A surface that mixes greasy and charged side chains poses a double problem: a binder must cover the former without stranding the latter away from water or a partner. The site on this bacterial antibiotic biosynthesis monooxygenase is such a surface, mostly helical with an adjoining strand, and the binder is an 85-residue miniprotein. All structures and binding outcomes described here are computed by a predictive model, not measured.

Target sequence: MSGKLVVRMAELEIDPDQLEAYRALLAEEIEASVTLEDGVLSLHVVSIKDSPHKIRILEVYASSKAYEVHLRTPHFLKYKSGTAGMVTSLTLVDVEPVMMRAKP

Starting binder sequence: SKKKYPRTEKNPYEKIKGMSEESALEYIELLTKALIENMKEGKYMAITFVDEDGNVLARIELDKNNLEEALAQARAAIEKVYALQ

Predicted structure:
């Protein structure tokens, strides 16, 4: 047990006319986060079936410190500022991890 | 405002909960700079802090051509948000 994980569930709606541009910026941010930040344990992104503009992200960080560091990174800030006009809705859902298992 | 933008961020207040005032200010200043840097000429944006009940606690008006004013607003907004807690 390495400490208390920080788990975030994000629900986003994206302007359909800007979806391709949004996904490109998100992909860049996801890759940078997982590659450059040891404290970003996983980022899983899906869309609702048949509703590609409805995005769901499950984010897992090693600690509260890791989460705070992530928010200050250049790659996160680039994503956040670049997509500000594309995101029509964002909800951060409070979640409690029940079971988090994955294969290596 | 004259320009209508969808809210791009529900509430940075939620992201800063649990941070010290100093840490929150650092994050919000970085975000303000990044947003202004990426704003297109002629666009208007704001960072709005909203509590659980939907009340607007503070607002930072972003102006592509006046970063110093936006940063002054950011400092005032964070001070106000933390004074209300």
């Amino acid at each position: 047990m390495s400490g208390k994980l920080v788990v975030r569930m994000a629900e986003l709606e994206i302007d359909p006319d800007q979806l391709e541009a949004y996904r490109a910026l998100l992909a860049e941010e996801i890759e940078a986060s997982v590659t450059l930040e040891d404290g970003v344990l996983s980022l899983h992104v899906v869309s609702i079936k048949d509703s590609p503009h409805k995005i769901r992200i499950l984010e897992v960080y090693a600690s509260s410190k890791a989460y705070e560091v992530h928010l200050r990174t250049p790659h996160f800030l680039k994503y956040k500022s670049g997509t500000a006009g594309m995101v029509t809705s964002l909800t951060l859902v409070d979640v409690e991890p029940v079971m988090m298992r994955a294969k290596p | 405002s004259k320009k209508k933008y969808p809210r791009t961020e529900k509430n940075p207040y939620e992201k800063i909960k649990g941070m010290s005032e100093e840490s929150a200010l650092e994050y919000i200043e970085l975000l303000t700079k990044a947003l202004i840097e990426n704003m297109k000429e002629g666009k208007y944006m704001a960072i709005t802090f909203v509590d659980e009940d939907g009340n607007v606690l503070a607002r930072i008006e972003l102006d592509k051509n006046n970063l110093e004013e936006a940063l002054a607003q950011a400092r005032a907004a964070i001070e106000k948000v933390y004074a209300l807690q």

At the start, the binder's first helix lies against the target's helical residues from Leu71 to Ser81, while its first strand and the following loop reach the target's Lys80, Leu92 and Glu68.

With T8F in place, the binder is predicted to underperform the starting design. Binder Thr8, on the first strand, only grazes target Ala84, and with phenylalanine there the model finds no reliable binding arrangement. The ring may be too bulky, and threonine stays.

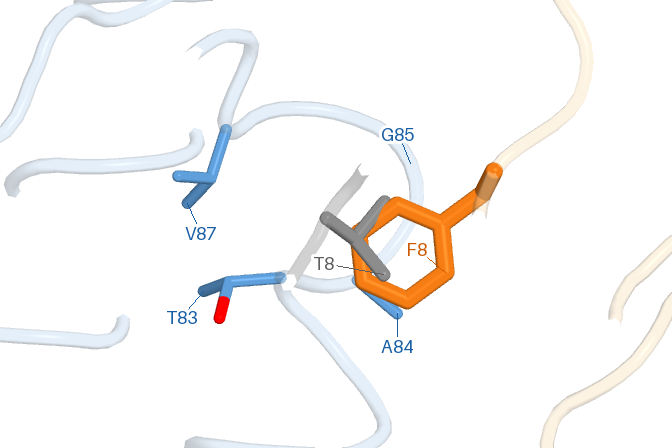
T8F laid onto the earlier pose, with the old side chain gray, the new one orange, and target Thr83, Ala84, Gly85 and Val87 blue. In every panel, a dashed line is a polar contact in that particular model; some don't hold up in repeat predictions, and the text doesn't count them.

With S23E installed, the design is expected to prove an inferior binder. Ser23, in the binder's first helix, hydrogen bonds to target Arg72. Glutamate could in principle pair with arginine, yet the variant cannot be placed with confidence, perhaps because the longer side chain does not fit. Serine is kept.

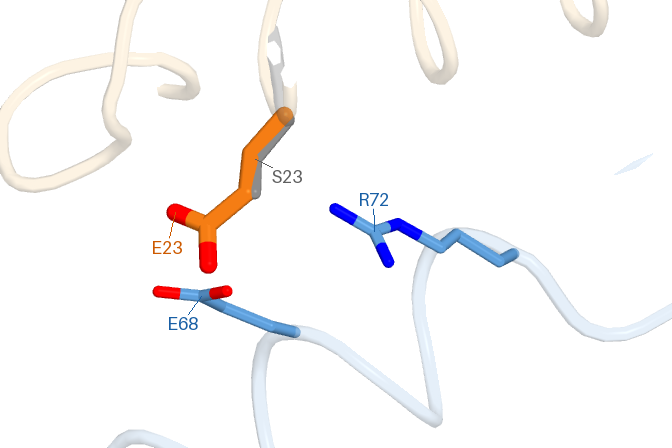
S23E on the earlier pose, with target Glu68 and Arg72.

Per the model, L35I/M45A probably lowers affinity for the target. Binder Leu35, on the first helix, rests against target Ser81, and binder Met45, on the second strand, brushes target Ala84. The double variant has no well-defined docking. Either the β-branched isoleucine or the loss of methionine's bulk could be responsible, and neither change is kept.

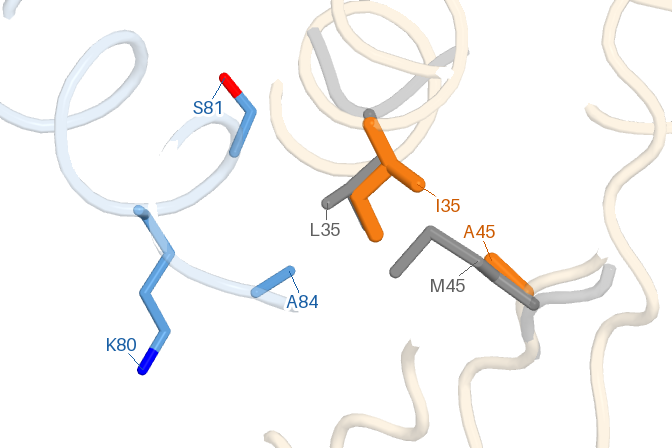
L35I/M45A on the earlier pose, with target Lys80, Ser81 and Ala84.

As long as T8L is included, the binder is predicted to underperform the starting design. The light contact of binder Thr8 with target Ala84 again gives way to an uncertain placement. Leucine and phenylalanine together suggest that this strand position disfavors large hydrophobic groups, and the change is dropped.

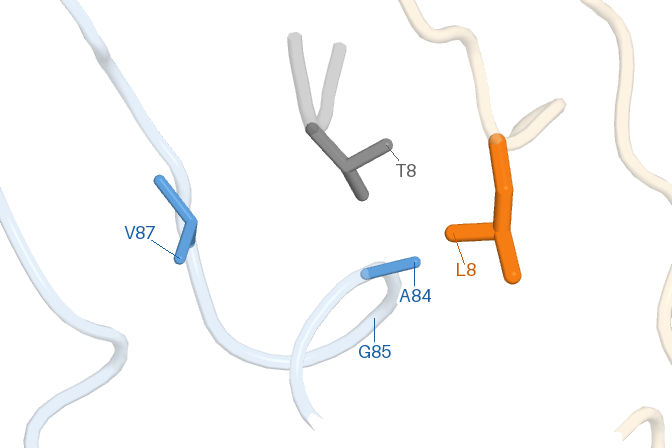
T8L on the earlier pose, with target Ala84, Gly85 and Val87.

With K10I in place, the modelled binder outperforms the starting design. Lys10, on the binder's first strand, scarcely reaches target Leu90, whereas isoleucine packs against target Ala84. The binder shifts, and its Lys15 leaves target Leu92. A nonpolar side chain that favors strands plausibly suits alanine's methyl group better than lysine does. This becomes the best design so far.

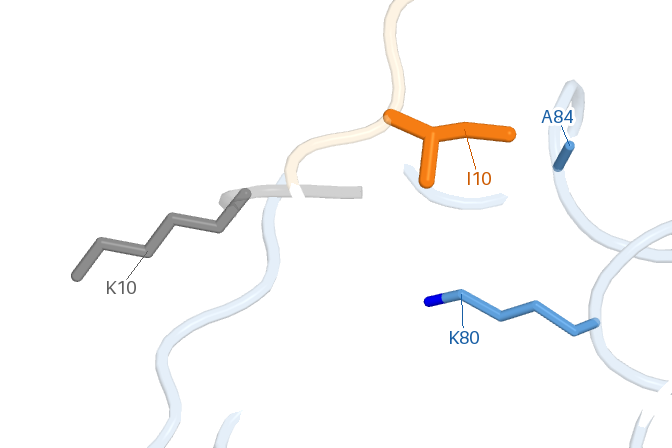
K10I with the old binder laid onto the new pose, beside target Lys80 and Ala84.

With E14V installed, the design is expected to prove equivalent to the best design so far. Glu14, in the binder's loop, makes a backbone hydrogen bond with target Arg8 and lies against target Leu92. The variant docks differently, with valine just skimming target Leu90, so the tie says little about the individual contacts. The change is not carried forward.

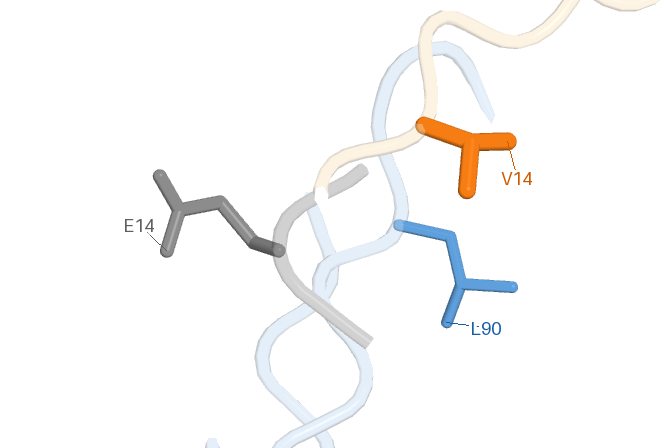
E14V with the old binder laid onto the new pose, beside target Leu90.

Per the model, K15L probably boosts affinity greatly. Binder Lys15, in the loop, leans on target Leu71, while leucine packs against target Phe76 and Leu92 and forms a backbone hydrogen bond with target Tyr67. Binder Tyr27 replaces binder Leu31 against target Leu77, and binder Ser23 loses a backbone hydrogen bond with target Arg72. The gain may reflect both the new contacts and the removal of a positive charge that lies near target Lys80 in the starting design. K10I/K15L is now the best design so far.

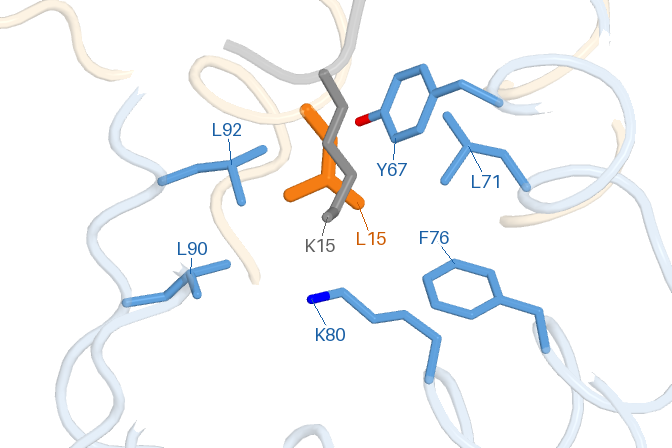
K15L with target Tyr67, Leu71, Phe76, Lys80, Leu90 and Leu92.

As long as E14K is included, the binder is predicted to fall far short of the best design so far. Binder Glu14 now has only marginal contact with target Leu92, yet lysine leaves no dependable pose. Since valine is tolerated in an earlier background, the added positive charge seems a likelier cause than the lost acid. The change is set aside.

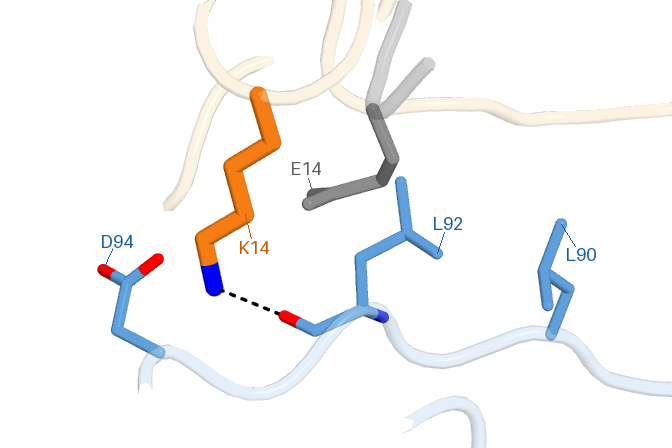
E14K with target Leu90, Leu92 and Asp94.

With E26D in place, the modelled binder underperforms the best design so far by a wide margin. Glu26, on the binder's first helix, lies along target Arg72 and forms a salt bridge with it. Aspartate keeps the charge but holds no stable contact, presumably because it is one methylene too short. Binder Ser23 and Tyr27 pick up contacts with Arg72, but binder Leu15 and Tyr27 both leave target Phe76, and Tyr27 also leaves target Leu77. Glutamate stays.

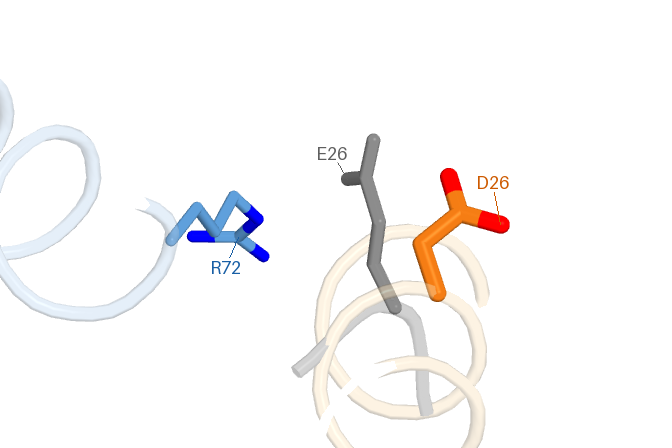
E26D with target Arg72.

With I10R installed, the design is expected to prove a far inferior binder. Binder Ile10 sits against target Ala84, and with arginine the model settles on no convincing complex. This fits a preference for a nonpolar group over a long cation, and isoleucine is kept.

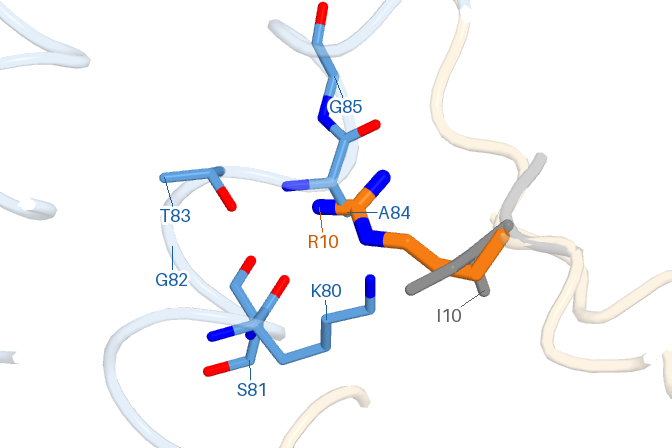
I10R on the earlier pose, with target residues Lys80 through Gly85.

Per the model, T8S/E14N probably lowers affinity sharply. Binder Thr8 by now packs against target Ala84, and serine, lacking the methyl group, loses that contact. Asparagine at binder position 14 meets target Leu92 more fully than glutamate does. Elsewhere, binder Ser23 trades its hydrogen bond to target Glu68 for a backbone one with target Arg72, and binder Leu15 and Glu26 lose their packing against target Phe76 and Arg72, respectively. The two changes cannot be separated, and both are dropped.

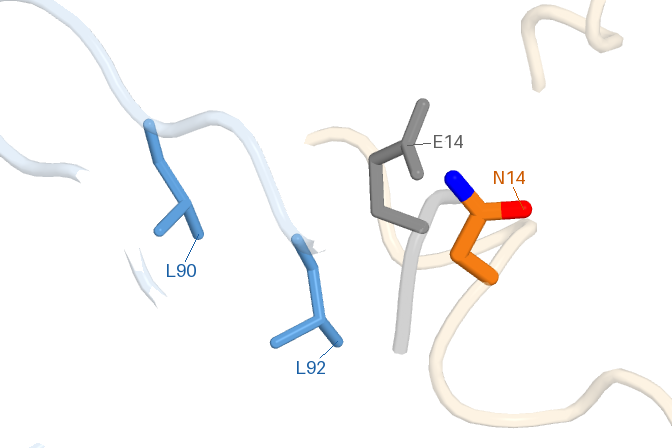
E14N with target Leu90 and Leu92.

As long as S23R is included, the binder is predicted to trail the best design so far badly. Binder Ser23 now hydrogen bonds to target Glu68, and although arginine offers a complementary charge, the variant has no trustworthy placement. Long side chains of either charge thus fare poorly here, which points to size as the constraint. Serine remains.

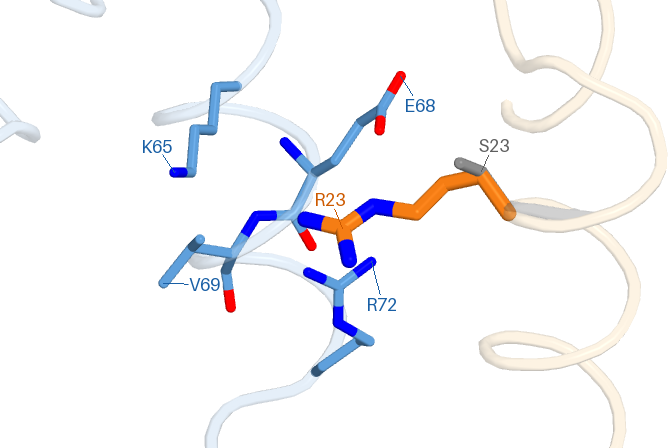
S23R on the earlier pose, with target Lys65, Glu68, Val69 and Arg72.

With L30F in place, the modelled binder greatly underperforms the best design so far. Leu30, on the binder's first helix, nestles against target Arg72 and Leu77. Phenylalanine is also hydrophobic but leaves the docking unresolved, possibly because its rigid ring cannot fit the same space. The change is discarded.

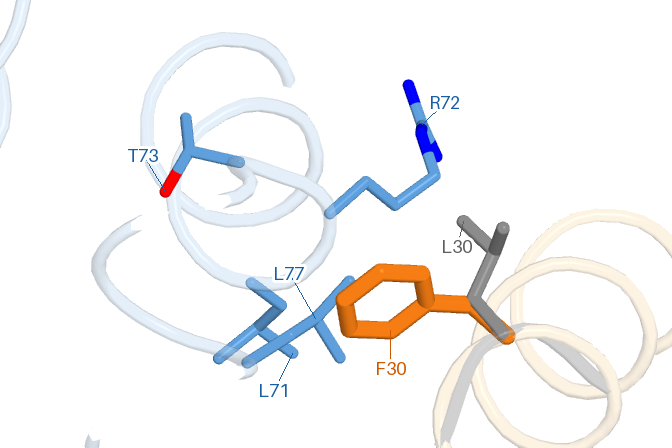
L30F on the earlier pose, with target Leu71, Arg72, Thr73 and Leu77.

With E14Q/L15E installed, the design is expected to prove a far superior binder. In the binder's loop, Gln14 packs against target Leu92, which Glu14 only brushes. Binder Glu15 gives up leucine's packing with target Phe76 and Leu92, keeps the backbone hydrogen bond with target Tyr67, and gains a salt bridge to target Lys80. The loop's negative charge in effect moves one residue along, to where it has a partner. That may explain the gain, although neither change is tested alone. Both are carried into the new best design so far.

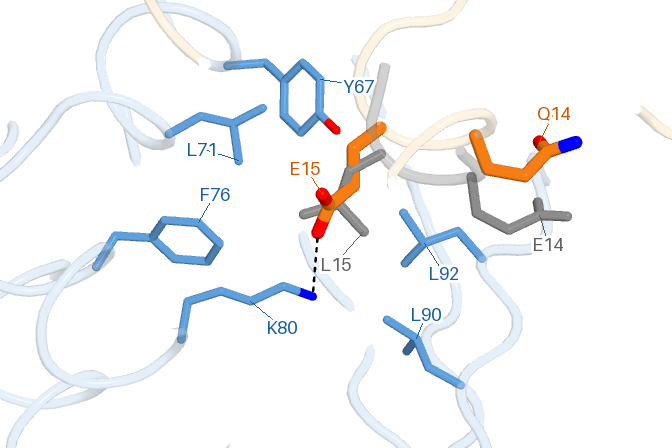
E14Q/L15E with target Tyr67, Leu71, Phe76, Lys80, Leu90 and Leu92.

Per the model, I10R in this new background probably lowers affinity steeply. Binder Ile10 covers target Ala84, whereas arginine finds no lasting partner. Binder Leu30 and Leu35 also lose hold of target Arg72 and Ser81, which instead meet binder Ser23 and Ala34, respectively. A cation again appears unsuitable, and isoleucine stays.

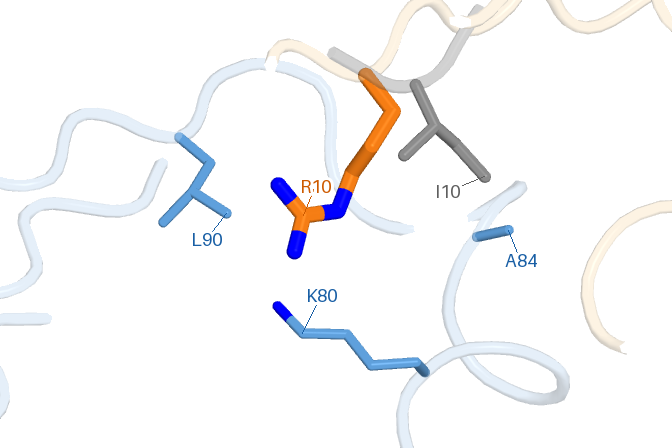
I10R with target Lys80, Ala84 and Leu90.

As long as L35M is included, the binder is predicted to track the best design so far closely. Methionine keeps the contact of binder Leu35 with target Ser81 and also reaches target Ala84. Binder Gln14, Met19 and Leu31 gain packing against target Thr91, Leu71 and Leu77, respectively. The contacts do not explain why these additions bring no benefit, and leucine is retained.

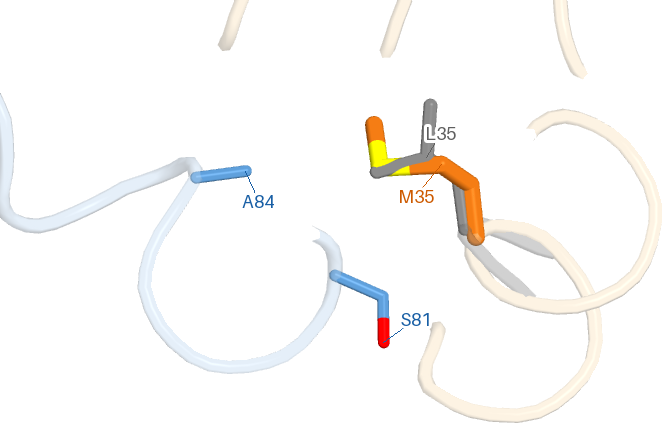
L35M with target Ser81 and Ala84.

With Y27E in place, the modelled binder falls far below the best design so far. Tyr27, on the binder's first helix, lies against target Leu71 and Phe76, and glutamate yields no credible bound arrangement. A carboxylate is probably a poor substitute for an aromatic ring on this nonpolar patch, and tyrosine is kept.

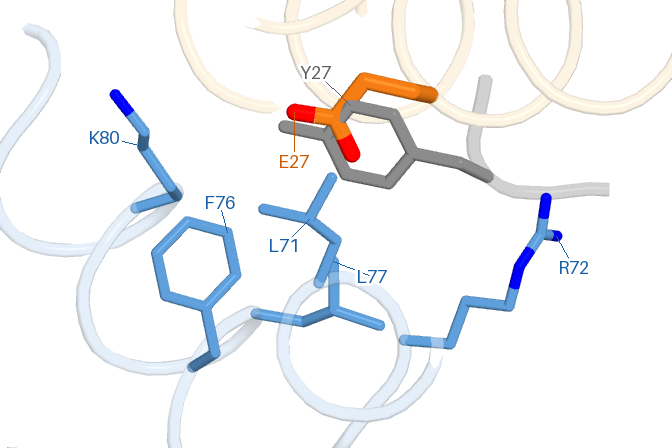
Y27E with target Leu71, Arg72, Phe76, Leu77 and Lys80.

The best design overall carries K10I/E14Q/K15E relative to the start. It is predicted to bind far better than the starting design, and its interface is modelled with confidence.

Final binder sequence: SKKKYPRTEINPYQEIKGMSEESALEYIELLTKALIENMKEGKYMAITFVDEDGNVLARIELDKNNLEEALAQARAAIEKVYALQ

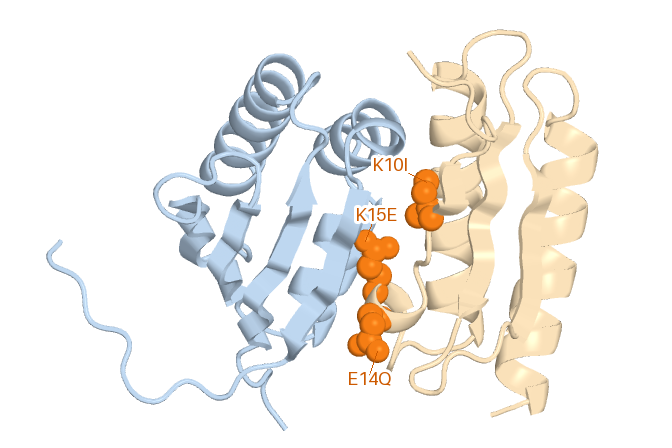
The final complex, with the target pale blue, the binder pale orange and the side chains changed by K10I/E14Q/K15E as orange spheres.

The predictions favor a binder helix that presents an aromatic Tyr27 to target Leu71 and Phe76, an aliphatic Leu30 to target Arg72 and Leu77, a full-length Glu26 to target Arg72, and a small, polar Ser23 to target Glu68. Binder position 35 accepts leucine or methionine against target Ser81. Binder Met19, Leu31 and Asn38 also line the interface, but their preferences are untested. On the binder's strand, Thr8 and Ile10 are favored over target Ala84. In its loop, the preferred pair is a neutral Gln14 against target Leu92 and an acidic Glu15 facing target Lys80.

The predictions disfavor positive charge at binder positions 10, 14 and 15, large hydrophobic groups at 8, long charged side chains at 23, a shorter acid at 26, an acid at 27 and an aromatic ring at 30. Across this site, a complementary charge appears to help only when the side chain's length also suits its position.